# A nanobody at the strand edge of a Rieske protein

A phenylalanine formed the landmark of the site on this Rieske domain-containing protein from Bacteroidota. Beside it ran a strand with backbone groups available for hydrogen bonding.

Target sequence: MRRTKALLLFTLLLWMVSCVEEAPRFTVPYARVFFRVDLNGLDYDLTPFSYKIYLQGRRAGEATGYGGLLLFRRAEDLLFAYDLCCPHEDDRTVKVSPTSDGKAVCPKCGSVFVTIHGLGSVESGPSTEPLQLYQVRKESNLDAVFLITN

Starting nanobody: QVQLVETGGGLVQPGGSLRLSCTASGFTFSKYVMRWVRQAPGKGLEWLSGIFANNDLTTYADSVKGRFTISRDNAKNTLYLQMNSLQPDDTAVYFCAATNGFVGVSFTGDGGMAYWGQGTQVTVSS

Modelled complex:
């Protein structure tokens, strides 16, 4: 009886631990992201090796996260999406600024983040957290349309 | 005064090659993302290639990938486009452009700085 109960509790704990490890991680406070990018429409100016900032939705039901969206177009069909908020600063109004060498810099704390690989990793400065990443998916039935979500 | 001057255009036969140059002045060339863009007769602007300011990262439109090569020489303030296997549909005015990589904020119209050359004509014809 004791060994059978211990086995059931142990297997349940292992299952629960596995589920917890799949939970999302946030480097800024949670805010909803649902935003459509159209590279043949309103976002035609977002050419490869360019950044564009979005502070509010353009269509009903759209949301741009905690500090806004920073998009980087790495290639013709490759976009990366980050929250604009510096993850070191406890203030949604403190936004990083993109650079011409593939980085983003916090104007307040001076943290530098690498934006060209889709990770937002800290290169230098006081931040211990990367830029908050968002999901980017190409719409399967539309040319050059991408959905940004969290 | 900022200036970008494209040279090296001209008439070339199909299958031929050209090398375009873009010489920059009036700004710190090594700190800008550089680009090549073209405009065919009666058509809109087509982005072709880009190169980052201080690294070897390059990118190409699918229409020119494998045929065109972008490069830069920061000591000479010069951007290059090597164009191989040219075809008649490559006929266009070719422009270089310099940007800080930031195109702006949606809805506000606040864009980054972009400087453009006047262009050089490339004609691919028998």
């Amino acid at each position: 009886m004791r060994r059978t109960k211990a086995l059931l509790l142990f297997t349940l704990l292992l299952w629960m631990v596995s589920c917890v490890e799949e939970a999302p991680r946030f480097t800024v406070p949670y805010a909803r992201v649902f935003f459509r990018v159209d590279l043949n429409g309103l976002d035609y100016d977002l050419t490869p090796f360019s950044y564009k900032i979005y502070l509010q939705g353009r269509r009903a039901g759209e949301a741009t996260g905690y500090g806004g969206l920073l998009l980087f177009r790495r290639a013709e069909d490759l976009l990366f999406a980050y929250d604009l908020c510096c993850p070191h600063e406890d203030d949604r109004t403190v936004k990083v600024s993109p650079t011409s060498d593939g980085k983003a810099v916090c104007p307040k704390c001076g943290s530098v983040f690498v934006t060209i690989h889709g990770l937002g990793s800290v290169e230098s400065g006081p931040s211990t957290e990367p830029l908050q990443l968002y999901q980017v998916r190409k719409e399967s039935n539309l040319d050059a349309v991408f959905l940004i979500t969290n | 005064q900022v200036q970008l001057v494209e040279t090296g255009g001209g008439l070339v036969q199909p299958g031929g090659s050209l090398r375009l140059s873009c010489t920059a002045s009036g700004f710190t060339f090594s700190k800008y993302v550089m680009r090549w863009v073209r405009q065919a007769p009666g058509k809109g602007l087509e982005w072709l290639s880009g190169i980052f300011a201080n690294n070897d990262l390059t990118t190409y439109a699918d229409s020119v990938k494998g045929r065109f090569t972008i490069s830069r020489d920061n000591a000479k303030n010069t951007l290059y486009l090597q164009m191989n296997s040219l075809q008649p549909d490559d006929t266009a005015v070719y422009f270089c452009a310099a940007t800080n990589g930031f195109v702006g904020v949606s809805f506000t119209g606040d864009g980054g700085m972009a400087y453009w050359g006047q262009g050089t004509q490339v004609t691919v014809s028998s």

Numbering runs sequentially along each chain and follows no antibody scheme. At the start, the binder's CDR2 gathered around that phenylalanine, target F49, while CDR3 paired with the strand at target Y51 and I53. All structures were modelled, and computation, with no measurement, decided whether each swap strengthened, weakened or maintained binding. Each trial was built on, and compared with, the best design so far, called the reference.

## Trial 1: F52→M

Binder F52, in CDR2, rested against target F49, F72, G102 and I116. Swapping it for methionine greatly improved predicted binding, and the variant became the reference. M52 kept F49 and G102, gave up F72 and I116, and reached target D101. A flexible chain probably fitted this surface more easily than a rigid ring.

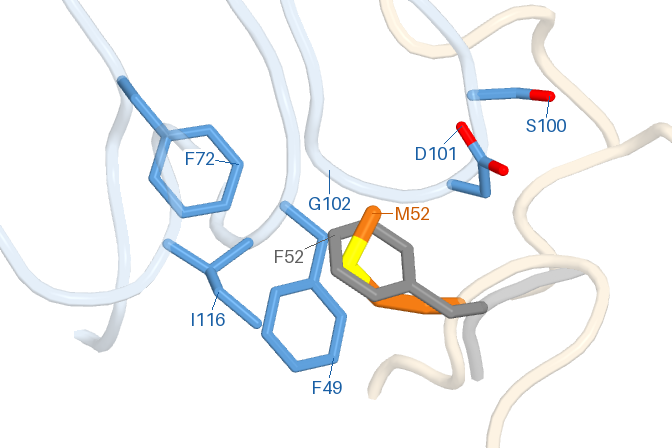
F52→M, with the old side chain gray, the new one orange, and target residues including F49, D101 and G102 blue. Each close-up shows one of several predicted models, with close polar atoms joined by dashes; the text goes by what most predictions agree on, which may be fewer bonds.

## Trial 2: L57→E, T99→S, V103→G

In CDR2, L57 touched target F49, R74 and I116. In CDR3, T99 had no lasting contact, while V103 met target D45 and K52 and paired backbones with Y51. The variant ranked far lower. E57 formed a salt bridge with R74 but left F49, and the backbone bonds to Y51 disappeared. The new charge pair apparently could not offset these losses.

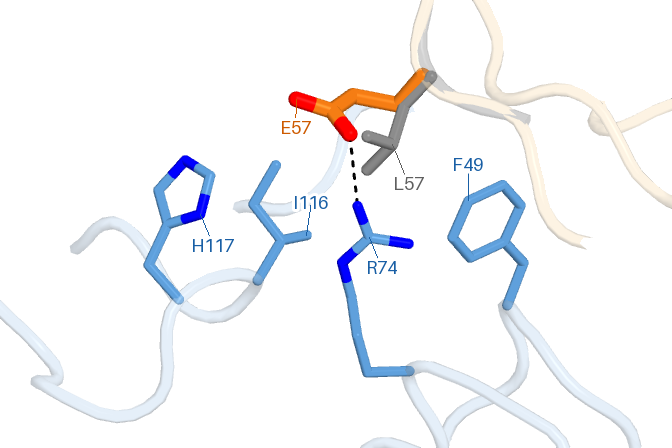
L57→E beside target F49, R74 and I116.

## Trial 3: I51→E, F102→K, V103→M

Binder I51 only grazed target F49, whereas F102 lay on target Y51, I53 and P98, next to the strand-paired binder V103. Predicted binding was sharply reduced. K102 made little contact, M103 settled on target S50, and backbone bonds to Y51 and I53 were lost. Charge on a nonpolar patch was one plausible cause, though no swap was isolated.

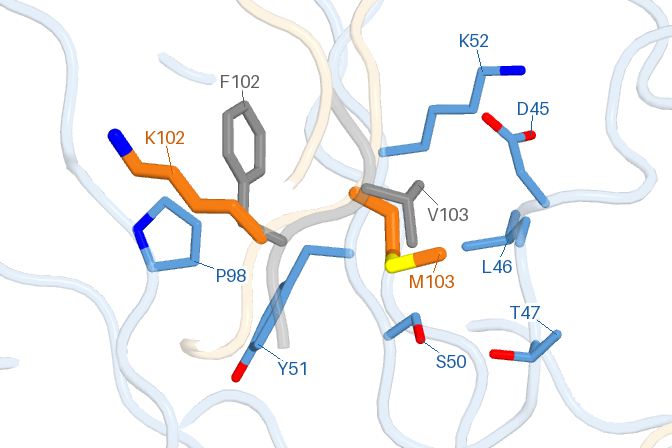
V103→M and F102→K near target S50, Y51 and P98.

## Trial 4: V103→G

This single swap removed the side chain that met target D45 and K52. The result was expected to be a much weaker binder. G103 drifted toward target P98, and neighbouring binder G101 and G104 lost their strand bonds. Valine likely held the loop extended and in place, which flexible glycine could not. This swap alone could have explained trial 2.

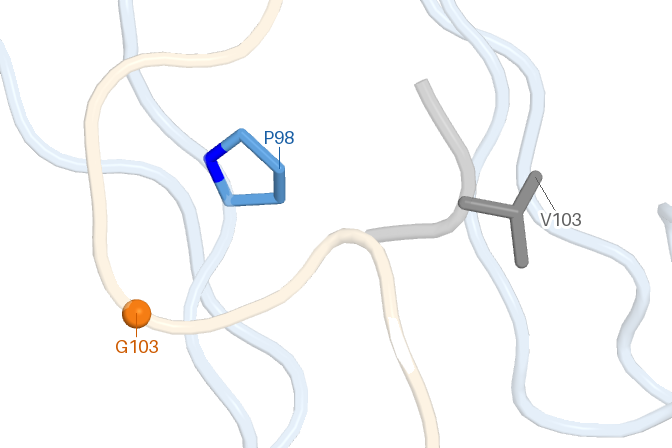
V103→G near target P98, with the old binder laid onto the new pose.

## Trial 5: I51→V, G101→A, V103→I

Binder I51 skimmed target F49, G101 made only a backbone bond to target Y51, and V103 sat against target D45 and K52. The combination ranked higher and was carried forward. A101 added packing on target Y51 and S100 and a backbone hydrogen bond to S100, while I103 also reached target L46 and S50. V51 stayed peripheral. Fuller packing around an intact strand pairing was the likely gain, though credit could not be divided.

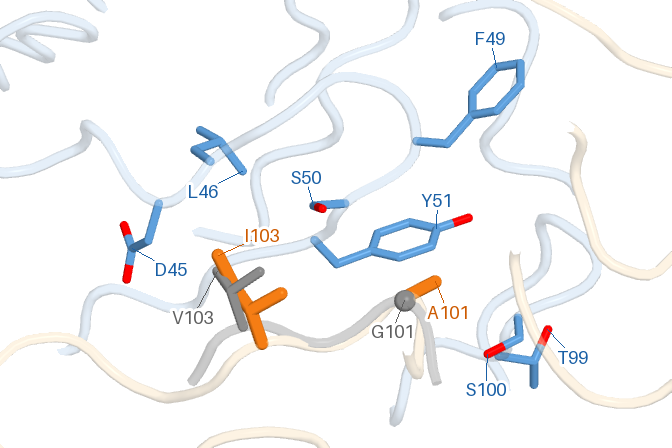
V103→I and G101→A among target L46, S50, Y51 and S100.

## Trial 6: L57→Y, A101→G, F107→Y

Binder L57 contacted target F49, R74 and I116, A101 lay against target Y51 and S100, and F107 met target Q56 and R58. Together the swaps were expected to reduce affinity greatly. Y57 hydrogen-bonded to target H117 but left F49 and R74, G101 kept only its strand bond, and Y107 found no stable partner. Any of these losses could have contributed.

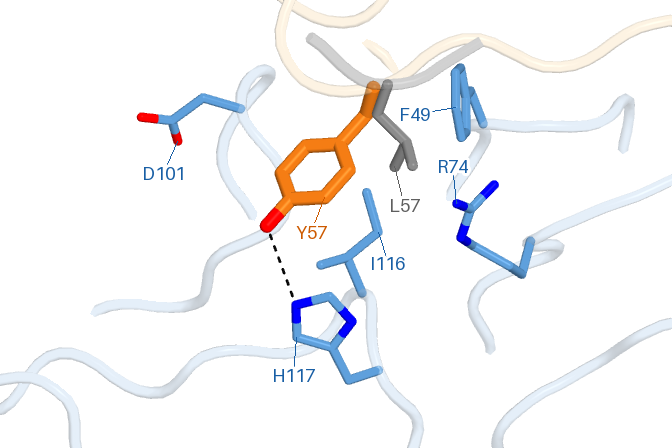
L57→Y with target F49, R74, I116 and H117.

## Trial 7: A101→G

Here the only change was removal of the methyl group touching target Y51 and S100. Predicted binding was reduced. The bond to Y51 survived, but the packing vanished, and binder I103 slipped off target S50. The methyl group, perhaps helped by alanine's stiffer backbone, thus seemed to account for some of the gain in trial 5.

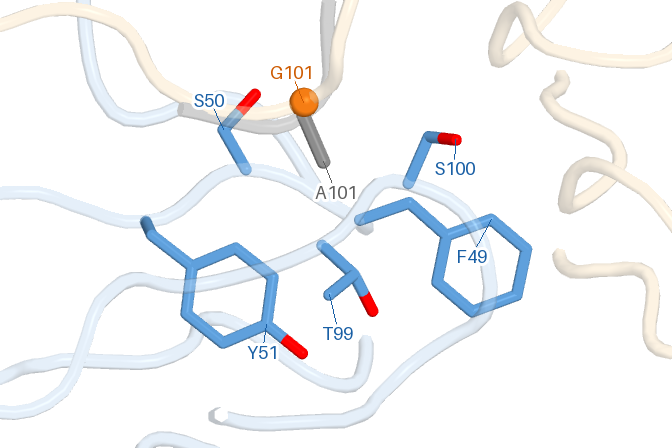
A101→G next to target S50, Y51 and S100.

## Trial 8: R35→S

From CDR1, R35 hydrogen-bonded to target T47 and S50 and to the backbone of P48 and F49. With serine, the design ranked far lower. S35 made no lasting contact, and new packing by binder V33 and M113 did not compensate. Serine presumably lacked the reach and the multiple donors needed to span this stretch.

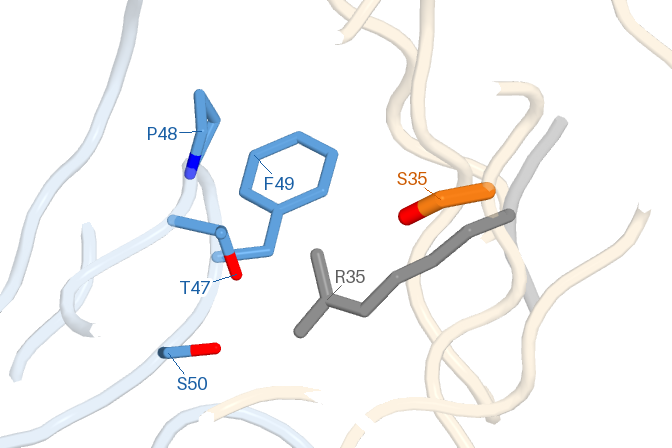
R35→S facing target T47, P48, F49 and S50.

## Trial 9: F107→Y

This swap added a hydroxyl to the CDR3 ring lying against target Q56 and R58. Predicted binding was essentially unchanged, and the reference kept phenylalanine. Y107 retained only R58, so the Q56 contact appeared dispensable. Together with trial 7, this cast suspicion on L57→Y for the size of the drop in trial 6.

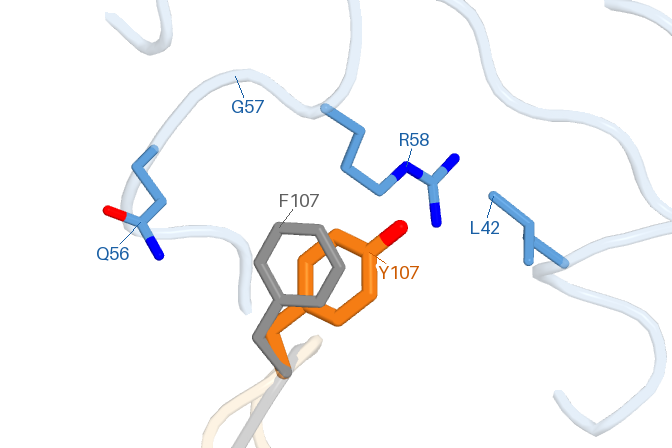
F107→Y near target Q56 and R58.

## Trial 10: V33→I, A101→G, I103→V

Binder V33, in CDR1, touched target S100, A101 met target Y51 and S100, and I103 spanned target D45, L46, S50 and K52. A weaker binder was predicted. I33 gained target F49, but G101 shed its packing and V103 no longer reached L46 or S50. A101→G offered a sufficient explanation, leaving the other effects uncertain.

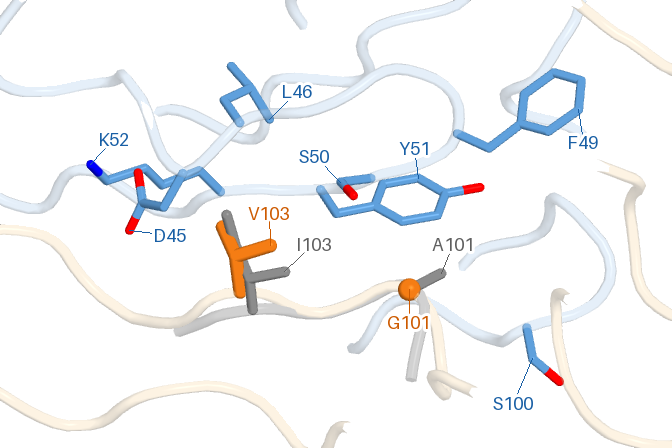
I103→V and A101→G alongside target L46, S50, Y51 and S100.

## Trial 11: V33→I, A101→G, F102→L

Binder V33 and A101 both bordered target S100, while F102 covered target Y51, I53 and P98. This variant ranked lower. L102 preserved the ring's partners and I33 again reached target F49, but G101 lost alanine's packing. Because A101→G was unfavorable alone, leucine could not be singled out.

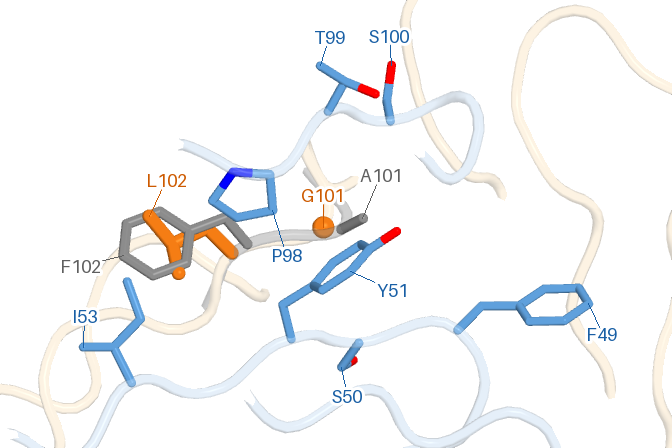
A101→G and F102→L with target Y51, I53, P98 and S100.

## Trial 12: F102→M

Methionine replaced the ring resting on target Y51, I53 and P98. The swap was expected to reduce affinity. M102 held I53 and P98 but lost Y51, and binder F107 parted from target R58. A broad, rigid ring probably covered this patch better than a thin chain.

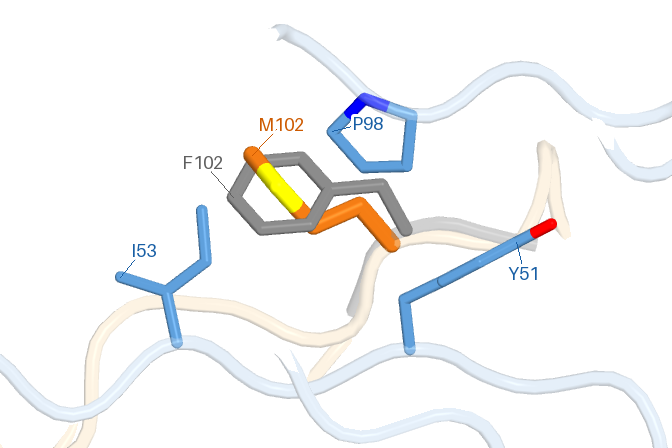
F102→M against target Y51, I53 and P98.

## Trial 13: T58→Q

Binder T58, in CDR2, only brushed target F49 and R74. Glutamine left predicted binding about the same and was not adopted. Q58 was equally peripheral, suggesting that this side chain contributed little to recognition.

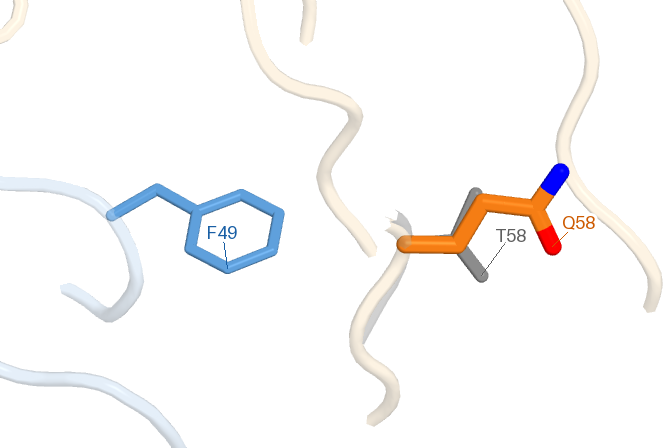
T58→Q near target F49.

## Trial 14: M52→V

In the reference, binder M52 lay against target F49, F72 and D101. The valine variant ranked far lower. It could not be placed reliably on the target, so contacts offered no explanation. Valine may have been too short, or branched too close to the backbone.

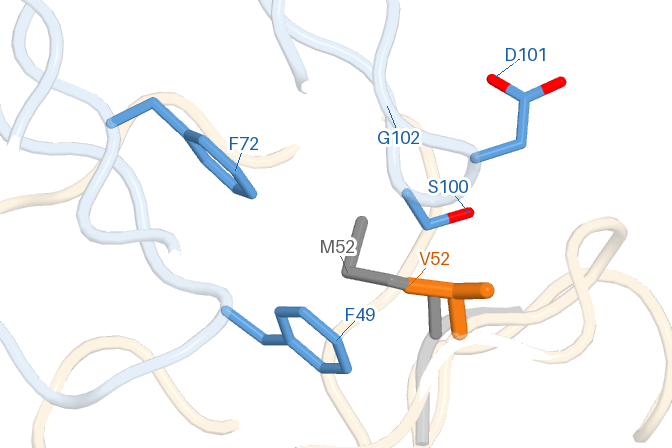
M52→V with target F49, F72 and D101.

## Trial 15: M52→L, N100→D, G111→E

Binder M52 touched target F49, F72 and D101. In CDR3, N100 scarcely reached target S100, and G111 had no regular partner. Predicted binding was improved, and all three swaps entered the reference. L52 kept only F49, while D100 and E111 gained nothing, so the contacts did not explain the result. Leucine's lower flexibility or the added negative charge might have helped.

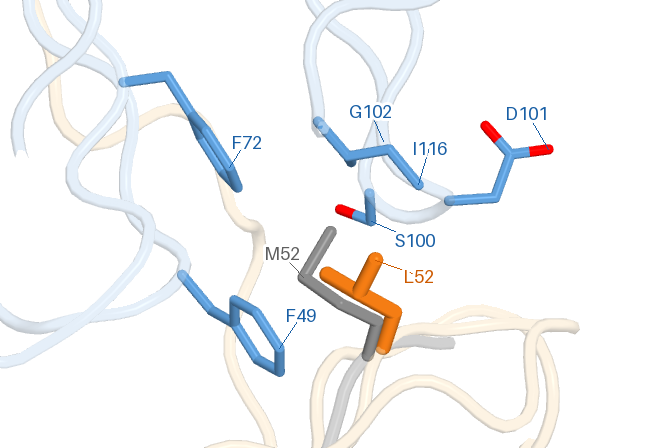
M52→L among target F49, F72 and D101.

## Trial 16: L52→D, F102→I, S106→E

Binder L52 leaned on target F49, and F102 on target I53 and P98. Binder S106 paired backbones with I53 and touched target Y54. The variant was expected to be a far weaker binder. No dependable binding arrangement emerged. Placing a carboxylate against F49 was plausibly costly, but either CDR3 swap could have shared the blame.

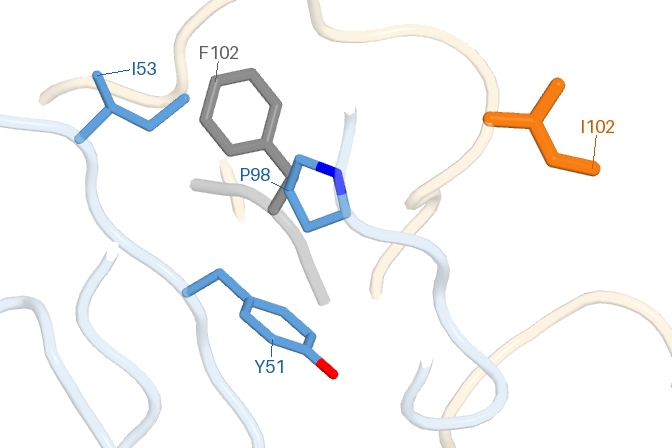
F102→I near target Y51, I53 and P98, with the variant laid onto the earlier design's pose.

## Trial 17: L52→I, D100→N, V105→L

Binder L52 contacted target F49, D100 grazed target S100, and V105 bridged target I53 and L55. Predicted binding was greatly reduced. I52 kept F49 and added target D101, but binder N55 lost its hydrogen bond to the D101 backbone. L105 let go of I53, and N100 remained marginal. Isoleucine branches near the backbone, as valine did in trial 14, suggesting a shared problem that this triple swap could not confirm.

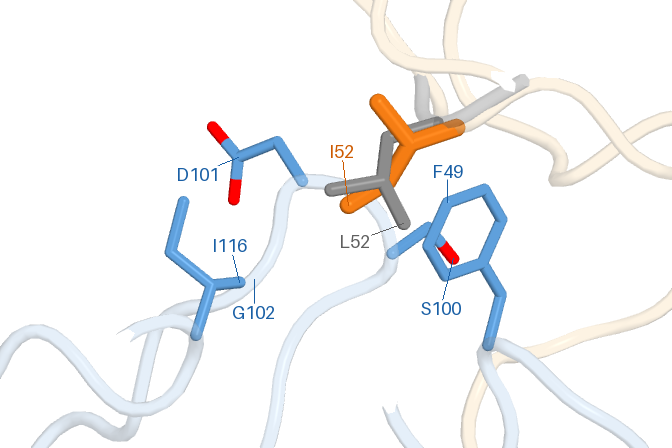
L52→I beside target F49 and D101.

## The resulting design

The reference from trial 15 was the best overall and ranked far higher than the start. It carried I51→V, F52→L, N100→D, G101→A, V103→I and G111→E.

Final sequence: QVQLVETGGGLVQPGGSLRLSCTASGFTFSKYVMRWVRQAPGKGLEWLSGVLANNDLTTYADSVKGRFTISRDNAKNTLYLQMNSLQPDDTAVYFCAATDAFIGVSFTGDEGMAYWGQGTQVTVSS

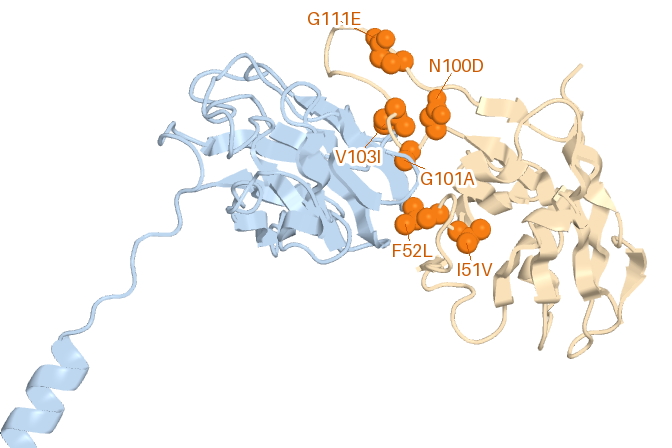
The whole final complex, with the target pale blue, the binder pale orange, and side chains that differ from the start as orange spheres.

## What this target asked of a binder

The predictions favored a CDR3 paired with the backbone of target Y51 and I53 and supported by nonpolar side chains: alanine at binder position 101, phenylalanine at 102, and β-branched isoleucine or valine at 103. Around target F49, they favored the long hydrogen-bonding reach of binder R35, leucine or methionine at 52, and probably leucine at 57. Binder positions 58 and 107 tolerated the modest swaps tried.

The predictions argued against glycine at binder 101 or 103, methionine at 102, serine at 35, and phenylalanine or valine at 52. Less certainly, since the swaps came in groups, they also disfavored isoleucine at 52 and charged side chains at 52, 57 or 102.